Biochemist: The target is a spermatogenesis-associated protein 20-like TRX domain-containing protein, possibly just one domain of it: MPNRLAKETSPYLLQHAENPVDWYPWGEEATSLARLRNKPILLSIGYSACHWCHVMERESFEDHTVAALMNELFVNVKVDREERPDIDQIYMKAVQAMTGGGGWPLTAFLTPEGTPFYGGTYFPPVPHQGIPSFTQVLRAAADAYKTRPDDVRGPGRKVISSNQKSICSDKGN

The starting binder is a nanobody: QVQLQESGGGLVQAGGSLRLSCAASGNILSTYAMGWYRQAPGKEREFVAAITPTGRTYYADSVKGRFTISRDNAKNTVYLQMNSLKPEDTAVYYCASDYGPYWGQGTQVTVSS

Backbone model:
């Protein structure tokens, strides 16, 4: 059964419509669901010509067991940077601040209000050269969301003020 | 590294039942999503069923209503109950976890008509 990306027009988003991951486009439905279920958002950003975006899709987003974990832990949002360069710019800056590097695929973990608290770019299916596996990252991000103090997970106040100064703060520790 | 051992396969008549087991080398079921896959001769490996750490289940359309995935955390074992078996269910069945592309050795299921 296709996910919600099947109703989009972006070729990059349509490419992911048959993934077992329950992808949402960026919008109110995804953020409302994240608030309702008290789940973090997994934001994945890429574009049609991105080689590593397609590698990550094959290795992880097409894997039904990995997708089952993603669907349990997160509200999963896919963005085409060519459709939404504004969203790409905001979260690319956040990941660069967190990790010192950036690029696509971009993987950011957000509170339901859109505050980034964890992120990176490409994650392999098994640990490689000091990079954790994608599912290790998924569990770490979900655990960080559940165990963070309420002021880190609070409403959008930190999102608004943090987007300019401390987007990816390690405030939780 | 997790080691997975499938068992419970065999020869069964169409309409019959089998239960497959996947024993894991560690206390991992409360942490990892687990899945069953199968590969028939000359075909690519395909998804059959998955179960998450909290017990949410997923099934391929071809097996919905006939197969049930379950787990026993105390035994660190995942099961696949296969009912109403058909000749097209004949395959080697593999267990996998969400941690990388590691597979068990597989167990053969053969469904005679």
């Amino acid at each position: 059964m296709p996910n919600r990306l099947a109703k989009e027009t972006s070729p990059y988003l349509l490419q992911h419509a048959e993934n077992p991951v329950d992808w949402y486009p960026w919008g109110e439905e995804a953020t409302s669901l994240a608030r309702l279920r008290n789940k973090p958002i997994l934001l994945s950003i890429g574009y049609s010509a991105c080689h590593w975006c397609h590698v990550m899709e094959r290795e992880s987003f097409e894997d039904h067991t990995v997708a089952a974990l993603m669907n349990e832990l997160f509200v999963n949002v896919k963005v085409d940077r060519e459709e939404r360069p504004d969203i790409d710019q905001i979260y690319m800056k956040a990941v660069q601040a967190m990790t010192g590097g950036g690029g696509w695929p971009l993987t950011a973990f957000l509170t339901p209000e859109g505050t980034p608290f964890y992120g990176g770019t490409y994650f392999p299916p098994v640990p490689h050269q000091g990079i954790p596996s994608f599912t290790q990252v998924l569990r770490a991000a979900a655990d960080a969301y559940k165990t963070r103090p309420d002021d880190v997970r609070g409403p959008g106040r930190k999102v608004i003020s943090s987007n300019q100064k401390s987007i990816c703060s390690d405030k939780g520790n | 590294q997790v080691q997975l051992q499938e068992s419970g396969g065999g020869l069964v008549q169409a309409g019959g039942s089998l239960r497959l087991s996947c024993a894991a080398s560690g206390n991992i079921l409360s942490t990892y999503a687990m899945g069953w896959y199968r590969q028939a001769p000359g075909k690519e490996r395909e998804f059959v069923a998955a179960i998450t750490p909290t017990g949410r289940t997923y099934y391929a359309d071809s097996v919905k209503g006939r197969f049930t995935i379950s787990r026993d955390n105390a035994k660190n074992t995942v099961y696949l109950q296969m009912n109403s078996l058909k000749p097209e269910d004949t395959a080697v069945y593999y267990c996998a976890s969400d941690y990388g592309p590691y597979w068990g050795q597989g167990t053969q299921v053969t469904v005679s008509s």

How does it sit?

Structural biologist: Every structure and binding effect here is inferred by computation, not observed. Numbering runs sequentially along each chain, without an antibody scheme.

The nanobody covers a mostly helical surface. Its framework F47 rests on the target's H64, and Y37 hydrogen-bonds to T65. In CDR2, T52 and Y58 lie against the target's A68, P53 meets L69, and T52 and T54 hydrogen-bond to E72. The target's R139 touches T31 and Y32 of CDR1 and forms a salt bridge with D98 of CDR3, while the rest of CDR3 reaches the target's loop around P125.

Biochemist: What comes of G to A at position 35 in CDR1, with D to S at position 98 in CDR3?

Structural biologist: The pair is predicted to strengthen binding. Alanine's methyl group sits against the target's T65, which glycine only grazed. Serine gives up the R139 salt bridge and the V66 contact, but keeps a backbone hydrogen bond to T135 and reaches L69. Closer packing may be the reason, though this design cannot separate the changes. It becomes the best design so far.

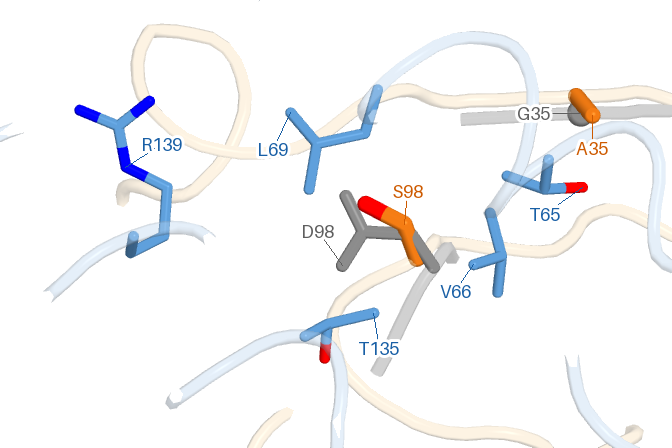
Positions 35 (G to A) and 98 (D to S) near the target's T65, L69, T135 and R139, with old side chains gray, new ones orange and target residues blue. These views use one predicted model apiece and draw its polar contacts as dashes; some don't hold up in repeat predictions, and the text doesn't count them.

Biochemist: From there, R to S at position 56 and Y to N at position 58, both in CDR2?

Structural biologist: Predicted affinity falls sharply. The binder's Y58 lay against the target's A68, whereas asparagine finds no stable contact. Position 56 only skims the target either way, so losing the ring is the likelier cause. Neither change is kept.

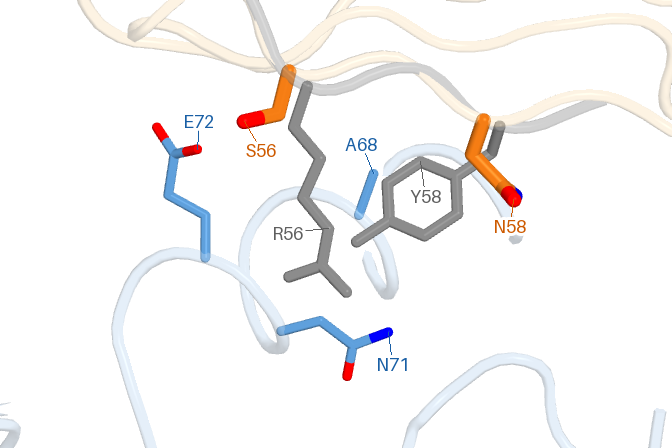
Positions 56 (R to S) and 58 (Y to N) near the target's A68, N71 and E72.

Biochemist: And P to T at position 53 in CDR2?

Structural biologist: That is predicted to bind far worse, so proline stays. Its ring met the target's L69, and with threonine the nanobody cannot be placed reliably. Proline restricts the backbone, so it may shape the loop as well as supply a nonpolar contact.

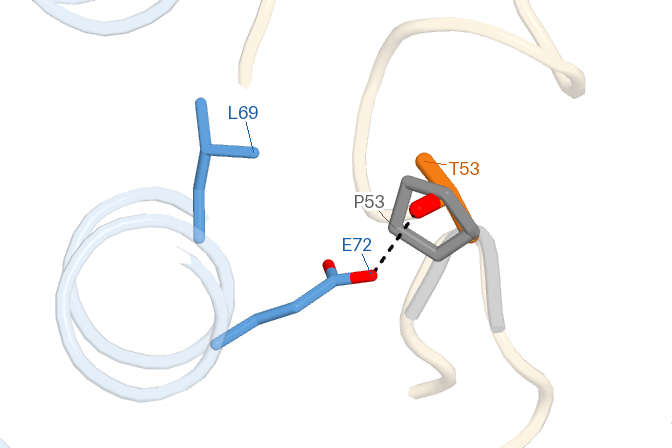
P to T at position 53, beside the target's L69 and E72.

Biochemist: How about P to I at position 53, with Y to N at position 99 in CDR3?

Structural biologist: Together they are predicted to diminish binding greatly, and both are dropped. No dependable pose emerges. The binder's Y99 only brushed the target's S133 and T135, so suspicion falls on replacing proline, even with a hydrophobic residue that might suit L69.

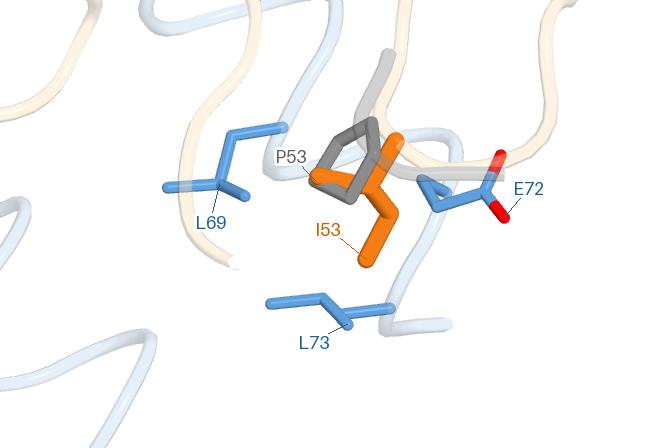
P to I at position 53, near the target's L69, E72 and L73.

Biochemist: What about Y to L at position 102 in CDR3?

Structural biologist: It is predicted to weaken binding, so tyrosine remains. Neither side chain holds a lasting contact with the target, which leaves the loss unexplained.

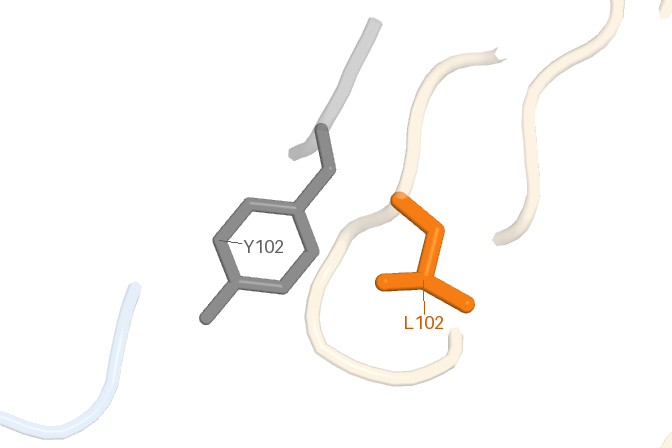
Y to L at position 102, with the old binder overlaid on the new pose and no target residue close enough to draw.

Biochemist: Suppose CDR2 takes T to I at position 52 and P to L at position 53?

Structural biologist: Predicted affinity falls steeply, and neither is retained. The pose becomes uncertain. The binder's T52 touched the target's A68 and hydrogen-bonded to E72, and isoleucine has no hydroxyl for that bond. Proline goes too, so either change could be responsible.

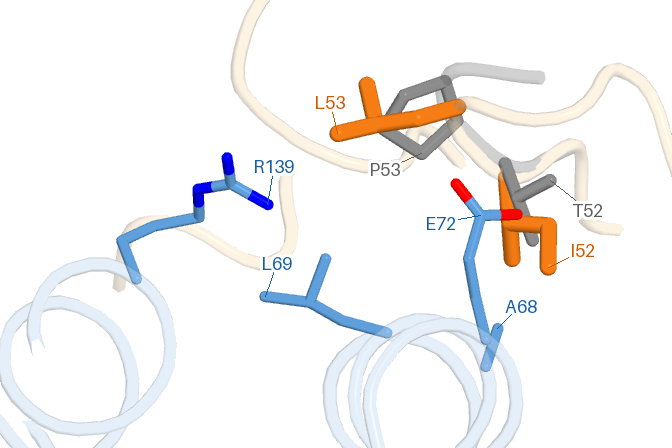
Positions 52 (T to I) and 53 (P to L), overlaid on the earlier pose near the target's A68, L69 and E72.

Biochemist: In CDR3, S to N at position 98 with P to D at position 101?

Structural biologist: This design is predicted to bind much worse and is set aside. The binder's S98 fitted against the target's T65 and L69, and P101 against V126. There is no trustworthy new pose, but trading proline for a charge beside valine could plausibly be costly.

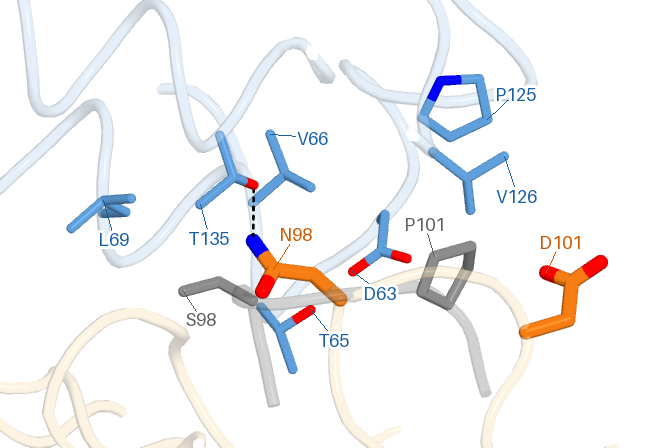
Positions 98 (S to N) and 101 (P to D) near the target's T65, L69, V126 and T135.

Biochemist: What does Y to D at position 58 do alone?

Structural biologist: It is predicted to weaken binding severely, so it is not adopted. No clear pose remains. A short, charged side chain is probably a poor substitute for the ring covering the target's nonpolar A68.

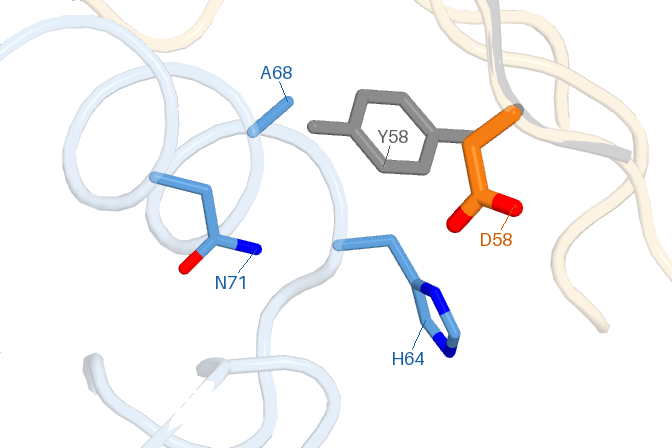
Y to D at position 58, near the target's H64, A68 and N71.

Biochemist: And Y to E at position 58?

Structural biologist: Again predicted affinity falls a long way, with no reliable placement. Glutamate's extra reach apparently cannot replace a broad aromatic face on the target's A68. Tyrosine stays.

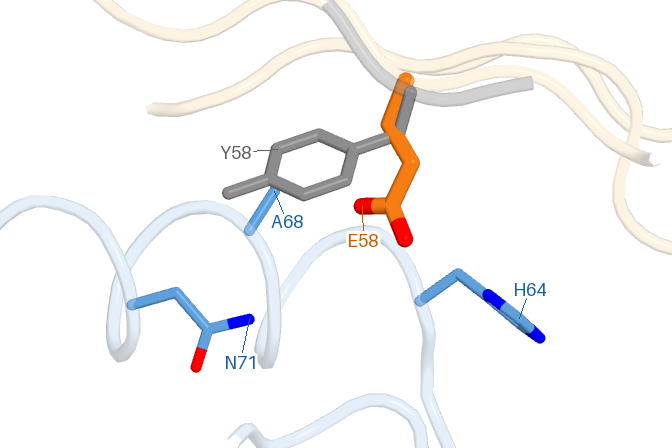
Y to E at position 58, near the target's H64, A68 and N71.

Biochemist: What happens with P to I at position 53 and Y to H at position 102?

Structural biologist: The combination is predicted to diminish binding heavily and is discarded. Its pose is unresolved. The binder's Y102 had no firm contact to lose, while removing the proline beside the target's L69 fits the earlier losses, although histidine may contribute.

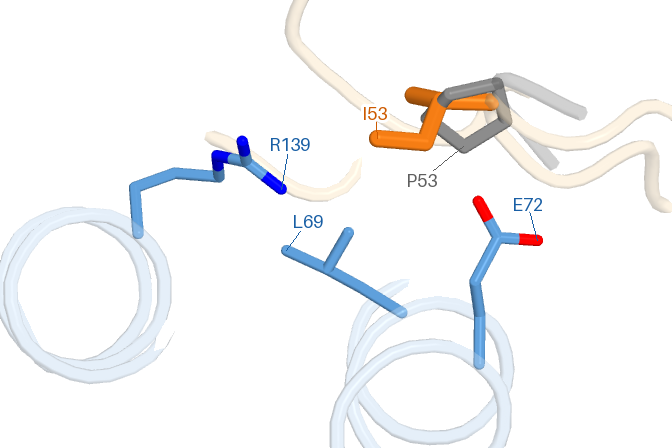
P to I at position 53, overlaid on the earlier pose near the target's L69, E72 and R139.

Biochemist: How does T to G at position 54 in CDR2 fare?

Structural biologist: It is predicted to boost binding. Threonine's side-chain contacts with the target's E72 disappear, but the backbone hydrogen bond survives. The binder's R56 gains a hydrogen bond to the backbone of N71, despite approaching the like-charged K39. Glycine may let the loop settle more comfortably. This is now the best design so far.

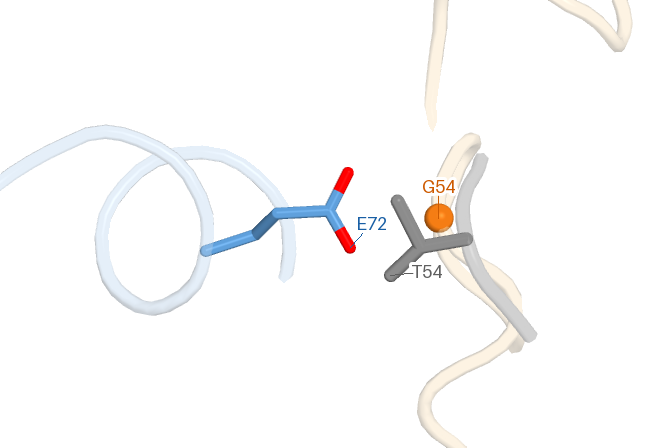
T to G at position 54, beside the target's E72.

Biochemist: On that design, P to K at position 53 with P to Y at position 101?

Structural biologist: Those are predicted to weaken binding drastically, so both prolines stay. They lay against the target's L69 and V126, respectively, and without them no convincing pose appears. Lost loop rigidity or added bulk could be at fault.

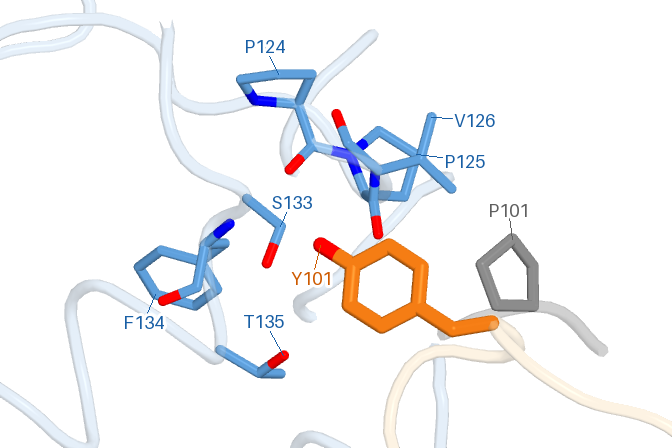
P to Y at position 101, overlaid on the earlier pose near the target's P125, V126 and T135.

Biochemist: What about S to D at position 98, restoring the original residue?

Structural biologist: It is predicted to bind far worse, and serine is kept. Aspartate regains the salt bridge to the target's R139 but leaves L69. In CDR1, T31 loses its hold on R139, and Y32 its contact with T135. The salt bridge alone does not seem to compensate.

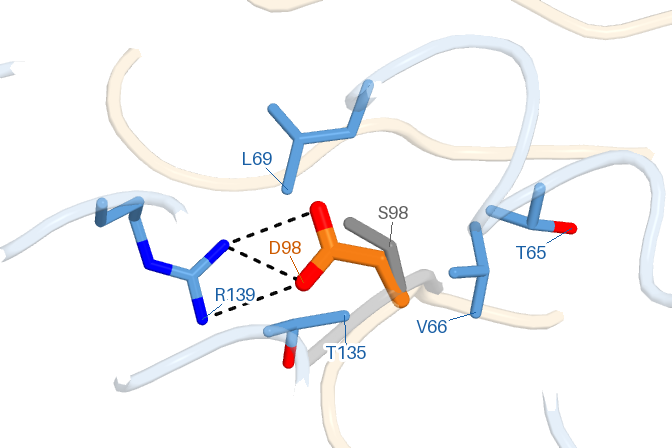
S to D at position 98, near the target's T65, L69, T135 and R139.

Biochemist: And T to R at position 31 in CDR1, with Y to D at position 58?

Structural biologist: Predicted affinity falls markedly, the pose is indeterminate, and neither carries forward. The binder's T31 touched the target's R139 and made a backbone hydrogen bond to it. Arginine might be repelled there, but aspartate at 58 already brought a large loss alone.

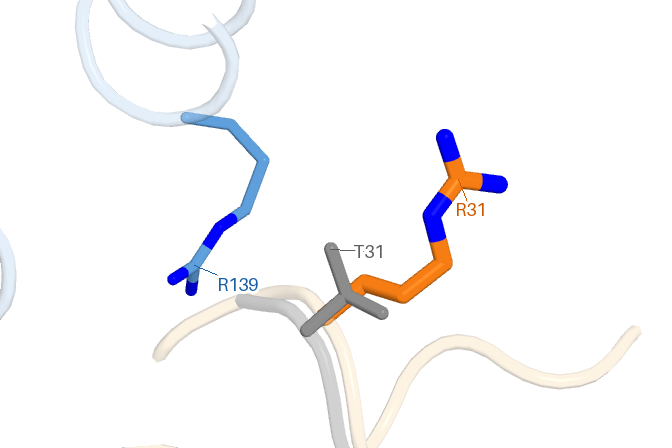
T to R at position 31, overlaid on the earlier pose beside the target's R139.

Biochemist: What about S to D at position 98 together with Y to D at position 99?

Structural biologist: This pair is predicted to strengthen binding, and both are kept. The binder's D98 bridges to the target's R139, although its L69 contact and backbone bond to T135 go, as do the same CDR1 contacts as before. D99 only grazes T135 and R139. Since D98 alone brought a large loss, position 99 makes the difference in this setting. Extra negative charge near R139 may help, but the contacts do not settle it.

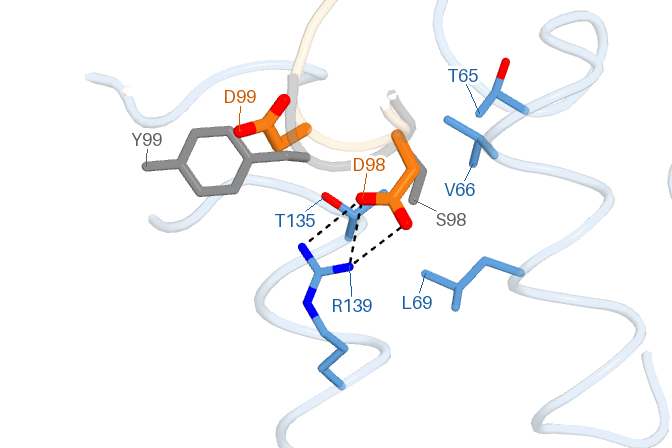
Positions 98 (S to D) and 99 (Y to D) near the target's T65, T135 and R139.

Biochemist: Which design comes out best overall?

Structural biologist: That last one: QVQLQESGGGLVQAGGSLRLSCAASGNILSTYAMAWYRQAPGKEREFVAAITPGGRTYYADSVKGRFTISRDNAKNTVYLQMNSLKPEDTAVYYCASDDGPYWGQGTQVTVSS

It differs from the start by A35, G54 and D99, and is predicted to bind far better, with a confidently modelled interface.

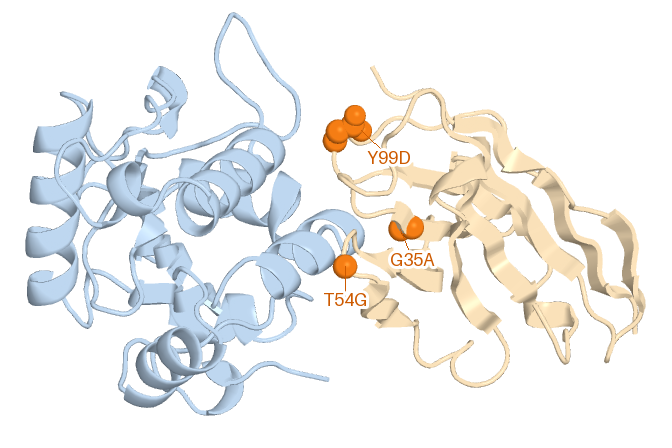
The final complex, target pale blue and binder pale orange, with side chains that differ from the start as orange spheres.

Biochemist: So what does this target want from a binder?

Structural biologist: The predictions favor a close fit along its helix from H64 to E72. On the binder, that means proline at 53 against L69, tyrosine at 58 over A68, and glycine at 54 with its backbone bonded to E72. Alanine at 35 against T65 also features, though it was never changed alone. T52 supplies a hydroxyl to E72, while the unvaried Y37 and F47 meet T65 and H64.

Near the target's R139, they favor the binder's Y32 alongside aspartates at both 98 and 99; with tyrosine at 99, serine is preferred at 98. They argue against replacing P53, putting acidic or small polar residues at 58, using leucine at 102, or judging a salt bridge without its neighbors.